Scientist: The target is large ribosomal subunit protein eL22.

Target sequence: MTATTKQVQRKKPTKSSAKKKQQLRFTIGCAAKVIDEDIVDFPSFEKYLKERIKVHNKLNNLGRDVRVEQDKNSITVTSNIPFSKRYLKYLTKKFLKRNKLRDFLRVVAKSKDAYELRFYNFETEETDNEEED

Starting binder: NEIAEIIFRELENRLYDLHNYVAQVSPNVDDEYINELFDELFDTILDYLDAEDQEATAERIEELMEEIIEAAQ

Co-folded model of the target and the binder:
């Protein structure tokens, strides 16, 4: 009888649900009044973000790490690498300035994972505004 | 205005580096004070090329960047 001592080979970590929880998802949408005016060119916005988001400190390098997808009136940025919501706000503001919309639209944090483009509030509140006391 | 464009580009590069630094040392993306500082910083940088006093605008940008660094620590 041979006495055999088996070395337990260390298995490398395998795919697990932990990798799925590293995906970041940010949305840039529009308020109803902004949608009604149809002043935001989302195809151009999508293209702008695809060109300006840096991956590994390089422009035009999204690959499989970052996706930019448009829906009718919104943009969704999905990232498998660390990605800053703050920097996305900057790029959005710069897009608005480049397209001469910055005087009309502000970028508002709608939630932890979302921005919303809204008109500056100047005095168009006749119908939907109720007095609250 | 070639010099102003060069300065603007440098300010944007520094903004990118700053936001990476803050994400690294202070991962709380909901820090309201830091978010307010960044919001003013973004607008001030975007105003730089059109500013009446570009030197004062650049000085304000530097102050905001320094304050963000201090707040992130």
């Amino acid at each position: 009888m041979t006495a055999t001592t088996k070395q337990v080979q260390r298995k490398k970590p395998t795919k697990s649900s932990a990798k799925k929880k590293q995906q970041l998802r940010f949305t840039i949408g529009c308020a109803a009044k902004v949608i009604d005016e149809d002043i935001v060119d989302f195809p151009s916005f999508e293209k702008y973000l695809k060109e300006r988001i840096k991956v590994h400190n390089k422009l035009n390098n999204l690959g499989r790490d970052v996706r930019v997808e448009q829906d009718k009136n919104s943009i969704t940025v999905t990232s498998n690498i660390p990605f800053s919501k703050r920097y996305l706000k900057y790029l959005t503001k710069k897009f608005l300035k480049r397209n001469k919309l910055r005087d009309f639209l502000r970028v508002v944090a709608k939630s932890k994972d979302a921005y919303e483009l809204r008109f500056y509030n100047f005095e168009t509140e006749e119908t939907d505004n109720e007095e609250e006391d | 205005n070639e010099i102003a464009e060069i300065i603007f580009r440098e300010l944007e590069n520094r903004l990118y580096d700053l936001h990476n630094y803050v994400a690294q040392v202070s991962p709380n993306v909901d820090d309201e004070y830091i978010n307010e500082l960044f919001d003013e910083l973004f607008d001030t940088i975007l105003d730089y090329l059109d500013a009446e006093d570009q030197e004062a605008t650049a000085e304000r940008i530097e102050e905001l960047m320094e304050e963000i660094i201090e707040a992130a620590q």

The binding outcomes here are computational estimates from predicted structures, and none has been measured.

What does H19L+V29E do to the binder?

Colleague: The variant is predicted to bind better and becomes the reference. In the binder's first helix, H19 lay against the target's S84 and Y87, while leucine rests against R86 and Y87. In the binder's loop, V29 only grazed the target, but glutamate hydrogen-bonds to S84 and leans on R86. A nonpolar side chain beside the tyrosine ring and an acid near a basic patch both make sense, though their contributions can't be separated.

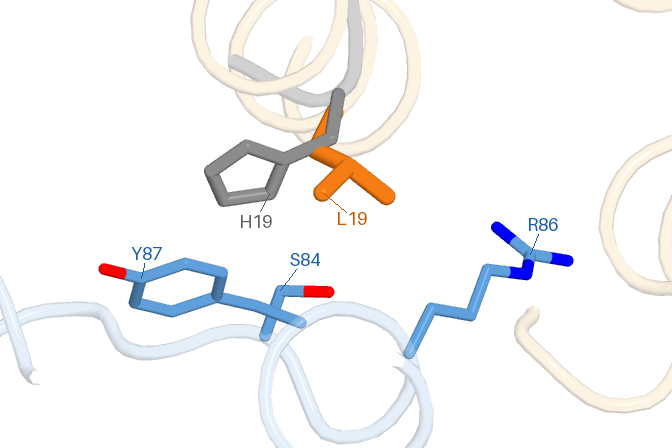
H19L beside the target's S84, R86 and Y87, with the old side chain gray, the new one orange and target residues blue. Only one of the repeated predictions is pictured each time, with dashes for its possible hydrogen bonds; only those that persist from model to model count as bonds in the text.

Scientist: And adding A23L, a turn further along that helix?

Colleague: The predicted effect is positive, so this is the new reference. Alanine made no lasting contact, whereas leucine reaches the target's loop at P82, F83 and S84, probably burying nonpolar surface that alanine was too short to cover. The binder's Y16 also gains a hydrogen bond to the backbone of target N57.

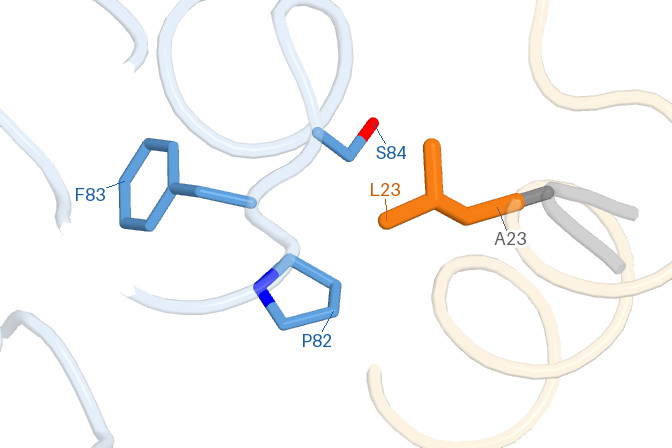
A23L with the target's P82, F83 and S84.

Scientist: What about I45M+L46M in the second helix?

Colleague: Predicted binding is about the same, and the reference stays. Position 45 touches the target's Y90 either way. M46 keeps leucine's contacts with Y90, K93 and K94 and extends along K97 and R102. The flexible methionines seem to do the same nonpolar job, with no benefit from the extra reach.

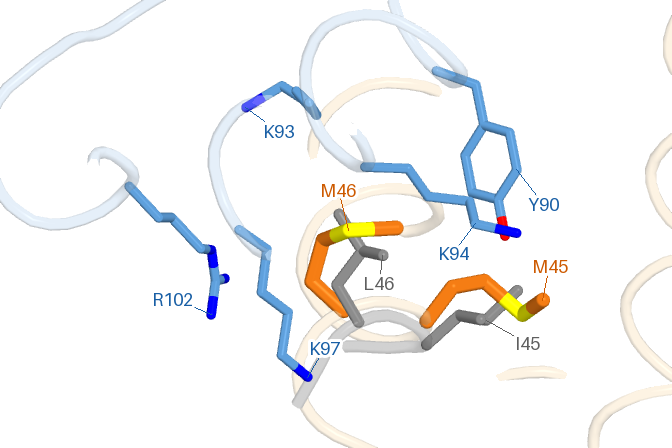
I45M+L46M with the target's Y90, K93, K94, K97 and R102.

Scientist: What happens with E12K in the first helix?

Colleague: It is predicted to bind far worse. E12 rested against the target's Y90, hydrogen-bonded to it and formed a salt bridge with K94. With lysine, the binder adopts a different pose in which position 12 merely brushes the target's L59, N60 and N61. Reversing the charge probably turns attraction to K94 into repulsion.

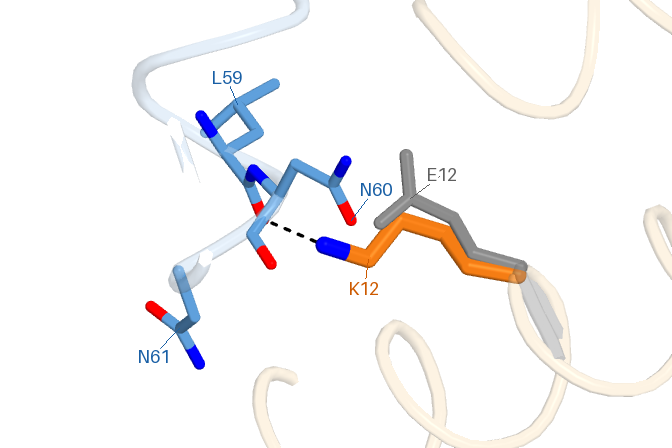
E12K near the target's L59, N60 and N61, with the old binder laid onto the new pose.

Scientist: How does L15G+D39N fare?

Colleague: The predicted effect is strongly negative, and the binder can't be placed reliably on the target. In the reference, L15 in the first helix touches the target's Y90, and D39 in the second pairs with K89. Glycine removes a side chain and can destabilize a helix, while asparagine removes a charge. Either or both could be responsible.

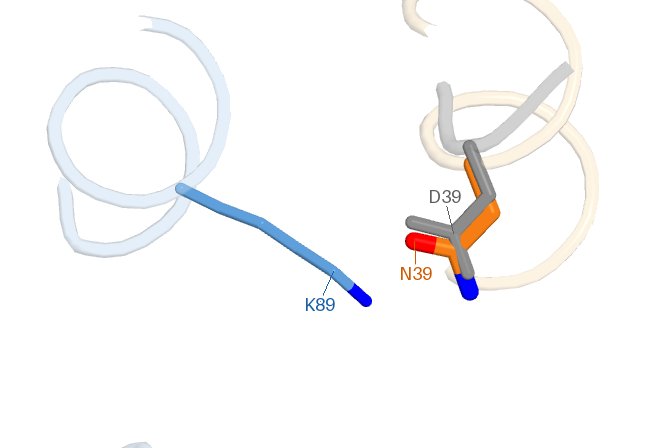
D39N and the target's K89, with the variant laid onto the reference pose.

Scientist: And L15A+E29I?

Colleague: This variant is predicted to bind much worse. The pose shifts, and A15 falls short of the target's Y90. The reference's E29 hydrogen-bonds to the target's S84 and the K85 backbone and forms a salt bridge with R86. Isoleucine makes only a backbone hydrogen bond to R86. Losing that polar network is a plausible cause, but the alanine may contribute.

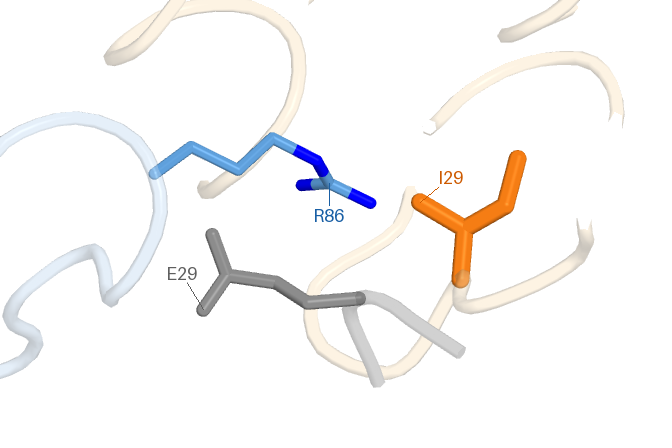
E29I beside the target's R86, with the old binder laid onto the new pose.

Scientist: What does N13R+N35D do?

Colleague: The predicted effect is neutral. In the first helix, N13 hydrogen-bonded to the target's K54, and arginine finds no regular partner. In the second, N35's hydrogen bond to target R86 becomes a salt bridge with aspartate. A loss and a gain may cancel, or both may matter little.

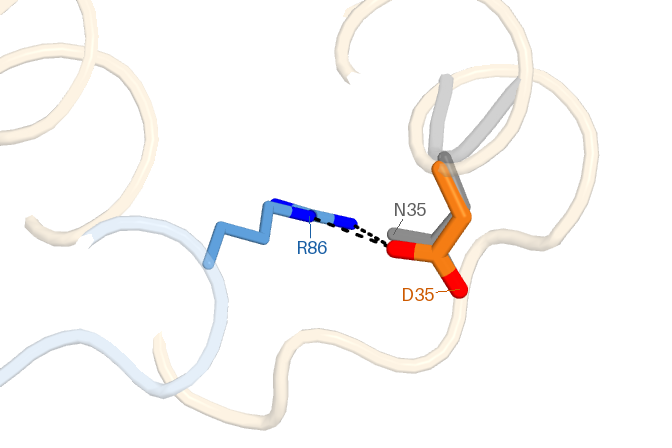
N35D with the target's R86.

Scientist: What about L15V alone?

Colleague: It is predicted to bind about as well as the reference, although the shorter valine loses leucine's contact with the target's Y90. That contact therefore looks dispensable. The earlier losses with glycine and alanine may reflect their accompanying mutations, or a need for some bulk here.

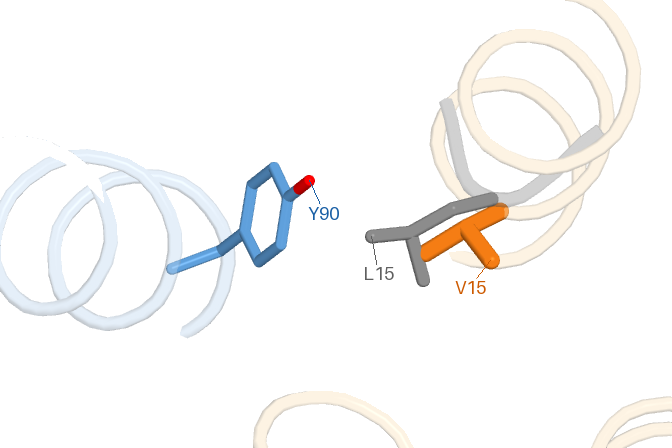
L15V with the target's Y90.

Scientist: And L23P+E29P?

Colleague: The variant is predicted to bind worse. P23 gives up leucine's hold on the target's P82, F83 and S84. P29 makes only a backbone hydrogen bond to target R86 in place of glutamate's network. Proline may also distort the first helix, so no single cause stands out.

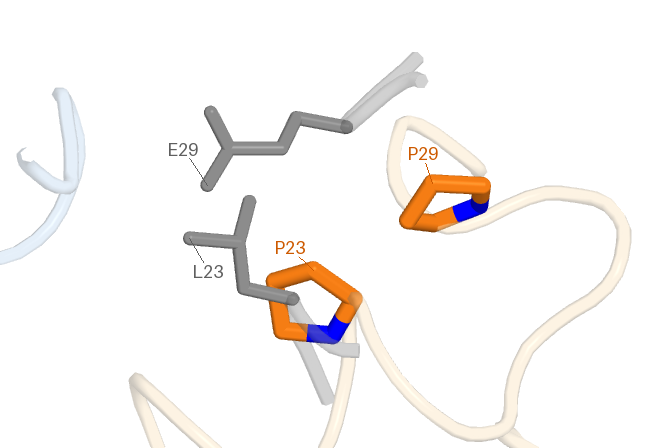
L23P+E29P, with the old binder laid onto the new pose and no target residue close enough to draw.

Scientist: What is the effect of F42E in the second helix?

Colleague: The predicted effect is negative. Phenylalanine lay against the target's R86, K89, Y90 and K93. Glutamate still touches R86 and Y90 and forms salt bridges with R86 and K93, but the binder's E29 loses its hold on target S84. Perhaps a charge is costly to bury beside Y90, or it disturbs the arrangement around R86.

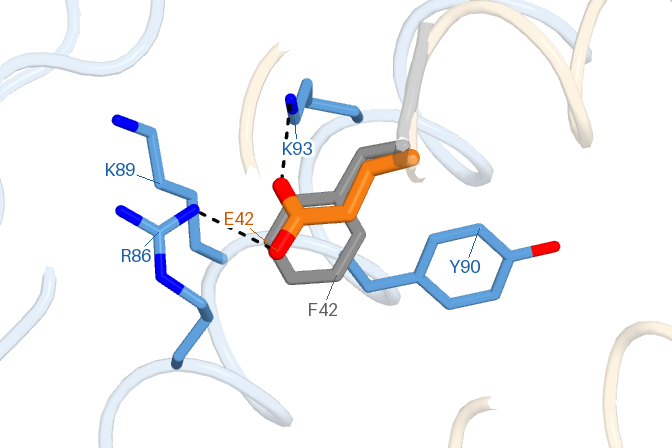
F42E with the target's R86, K89, Y90 and K93.

Scientist: And F42A at the same position?

Colleague: Predicted binding is essentially unchanged. Alanine touches only the target's Y90, while the binder's D39 picks up a salt bridge with K93. Since the ring can go, glutamate's penalty more likely comes from what it introduces than from what it removes.

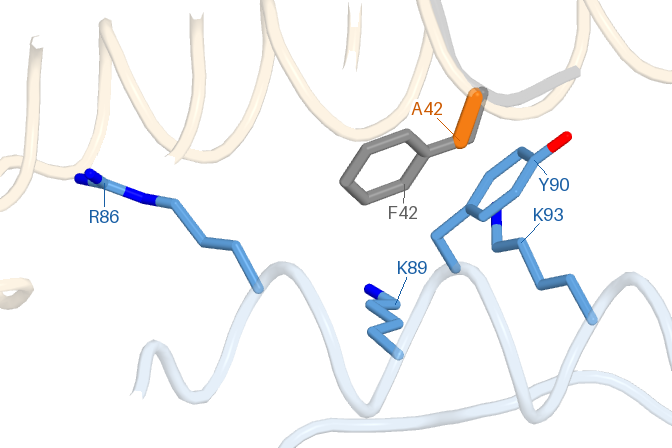
F42A with the target's R86, K89, Y90 and K93.

Scientist: How about N35F+F42M?

Colleague: It is predicted to bind far worse, and the pose changes. F35 abandons asparagine's hydrogen bond to the target's R86 and lies against K89, Y90 and K93, where the binder's F42 used to sit. M42 has no persistent contact. Because alanine is tolerated at 42, the bulky ring at 35 is the likelier cause, though it isn't tested alone.

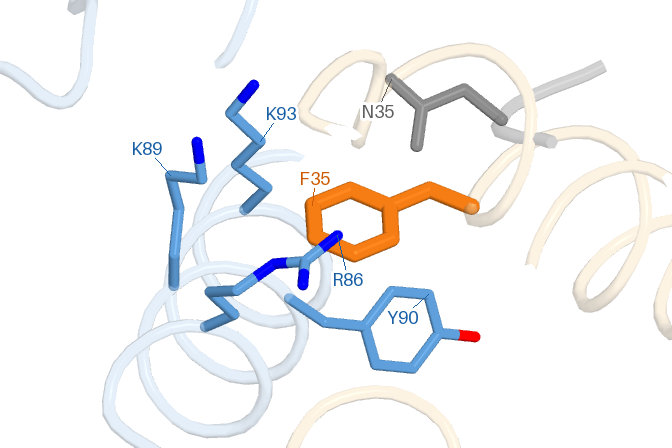
N35F with the target's R86, K89, Y90 and K93, with the old binder laid onto the new pose.

Scientist: What does L19K do?

Colleague: The predicted effect is strongly negative, with no dependable placement of the binder. Leucine nestled against the target's R86 and Y87. Lysine would put a positive charge beside that arginine, in a spot that seems to prefer a nonpolar group.

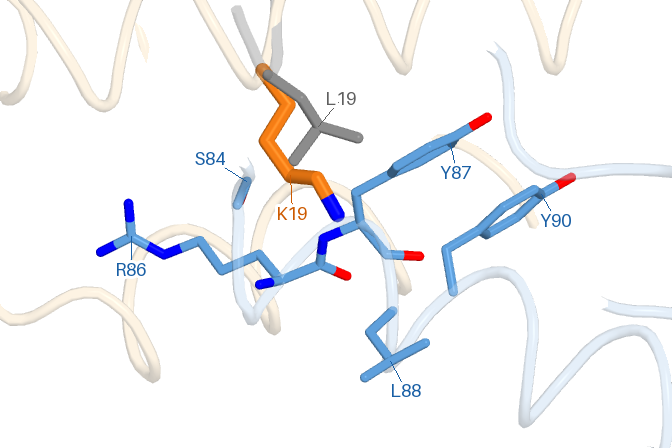
L19K near the target's S84, R86, Y87, L88 and Y90, with the variant laid onto the reference pose.

Scientist: And I34Q in the second helix?

Colleague: Predicted binding holds level. Isoleucine only skimmed the target's R86, and glutamine hydrogen-bonds to it. That arginine already has polar partners in the binder's E29 and N35, so another may add little.

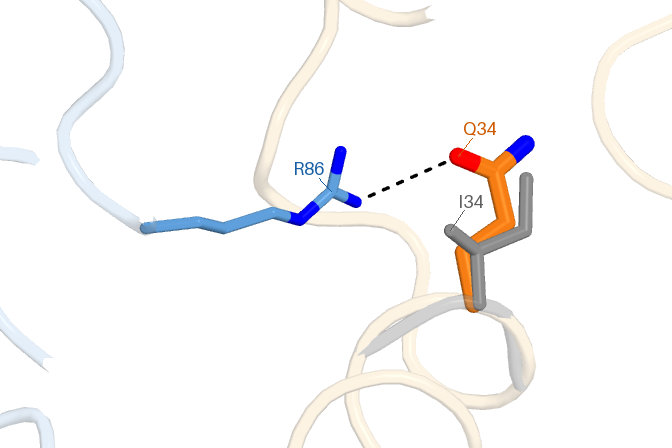
I34Q with the target's R86.

Scientist: What about L15M+V22M in the first helix?

Colleague: The predicted effect is neutral. M15 preserves leucine's contact with the target's Y90, and M22, like valine, hardly reaches R86. The binder's Y16 loses its hydrogen bond to target N57 here, as it does in both neutral and poorer variants, so that bond seems a weak guide to the outcome.

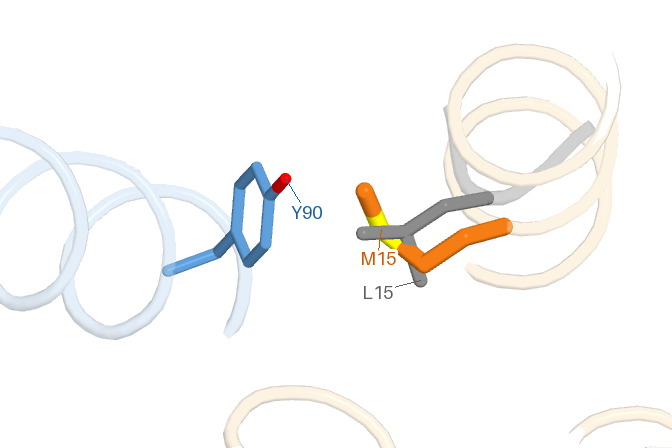
L15M with the target's Y90.

Scientist: How does Q24A+F38Y compare?

Colleague: It is predicted to bind about the same. Position 24, in the first helix, stays clear of the target with either side chain. In the second helix, tyrosine lies against the target's R86 just as phenylalanine did, preserving a ring beside the arginine.

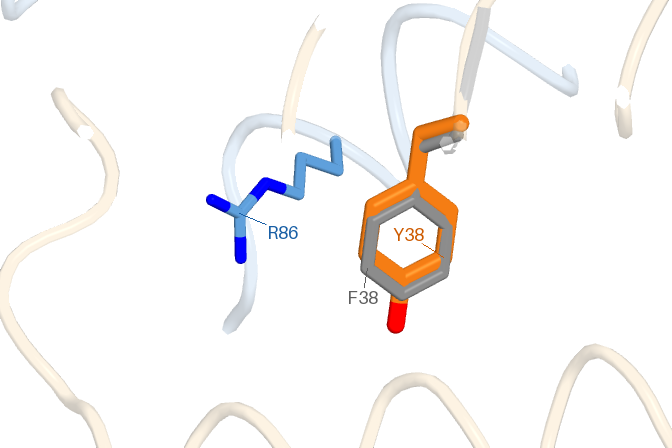
F38Y with the target's R86.

Scientist: And F8Q, early in the first helix?

Colleague: There is no appreciable predicted effect. Phenylalanine touched the target's K94, and glutamine loses that contact. The binder's E12 and L46 also engage this lysine, which may make the ring redundant.

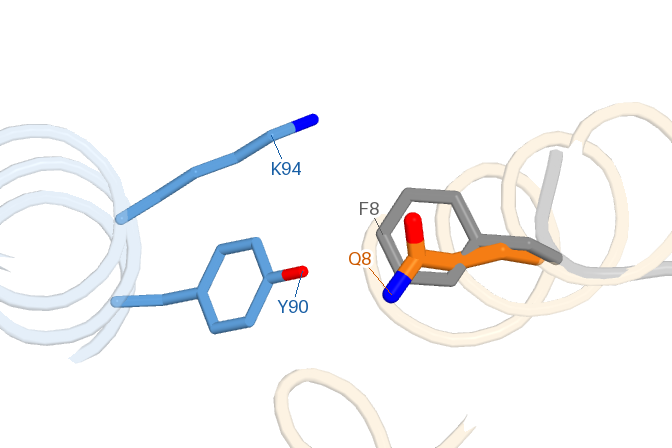
F8Q with the target's Y90 and K94.

Scientist: What does D43W do in the second helix?

Colleague: The variant is predicted to bind much like the reference. Aspartate formed salt bridges with the target's K93 and R102, and tryptophan lies against those same side chains instead. An aromatic ring can interact well with positive groups, and the binder's D47 gains a salt bridge with target K97, so these may offset the lost charge.

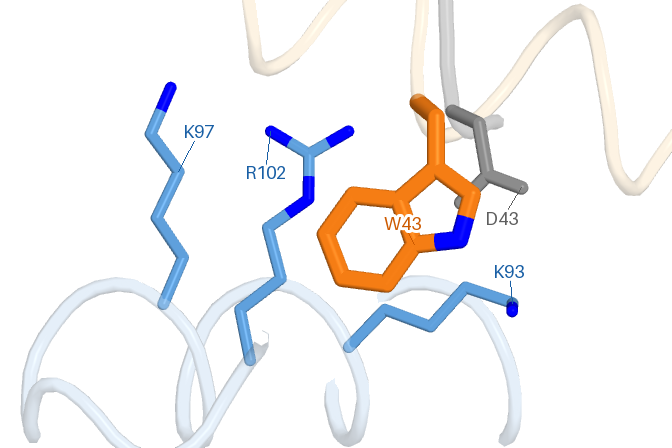
D43W with the target's K93, K97 and R102.

Scientist: And F38D+D39E?

Colleague: The predicted effect is strongly negative. D38 replaces the ring against the target's R86 with salt bridges to R86 and K89. E39 keeps aspartate's pairing with K89 and also reaches K93. The binder's E29 no longer rests against R86, but the contacts don't readily explain so large a loss. Removing the ring or crowding acids together might be costly, and neither mutation is tested alone.

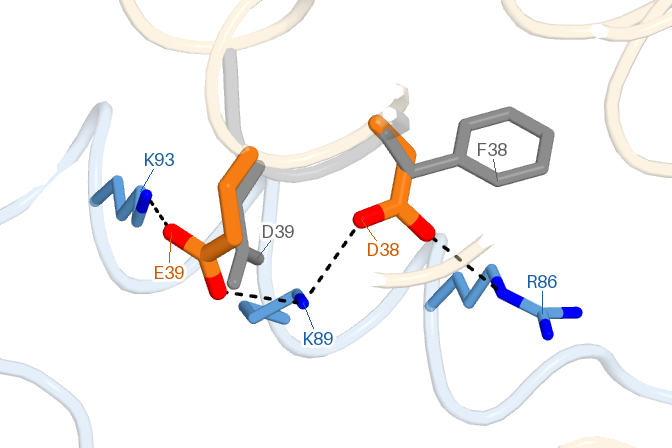
F38D+D39E with the target's R86, K89 and K93.

Scientist: Which design comes out best overall?

Colleague: The reference carrying H19L+A23L+V29E. It is predicted to bind far better than the starting design, and its interface is modelled with confidence.

Final binder: NEIAEIIFRELENRLYDLLNYVLQVSPNEDDEYINELFDELFDTILDYLDAEDQEATAERIEELMEEIIEAAQ

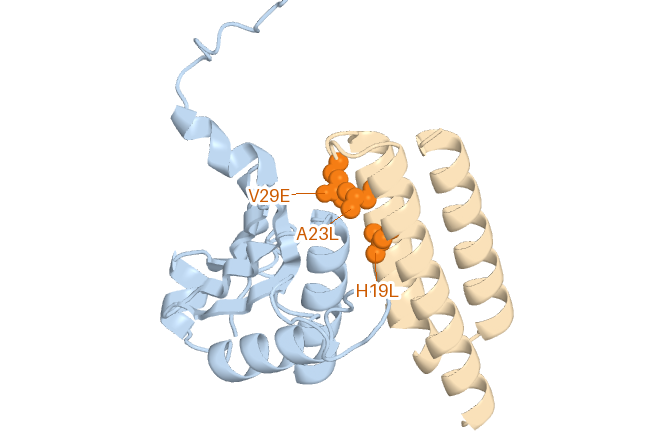
The whole final complex, with the target pale blue, the binder pale orange and the side chains that differ from the start as orange spheres.

Scientist: So what does this target want from a binder?

Colleague: The predictions favor nonpolar contact along the target's stretch from P82 to Y90, with well-placed acids meeting its lysines and arginines. On the binder, that means leucine at 19 against R86 and Y87, leucine at 23 against the P82 to S84 loop, and glutamate at 12 for Y90 and K94. Glutamate at 29 for S84, K85 and R86, a ring at 38 and a small polar side chain at 35 are also favored, although that evidence comes from paired mutations.

Other binder positions are more forgiving. Position 15 accepts valine or methionine, 42 accepts alanine, 43 accepts tryptophan, 45 and 46 accept methionine, and 8 and 34 accept glutamine.

The predictions argue against positive charge at 12 or 19 and glutamate at 42. They also disfavor prolines at 23 and 29 together and the acidic F38D+D39E pair, and they suggest caution with a bulky ring at 35 or a very small residue at 15. Even on this basic surface, extra salt bridges alone don't ensure better predicted binding.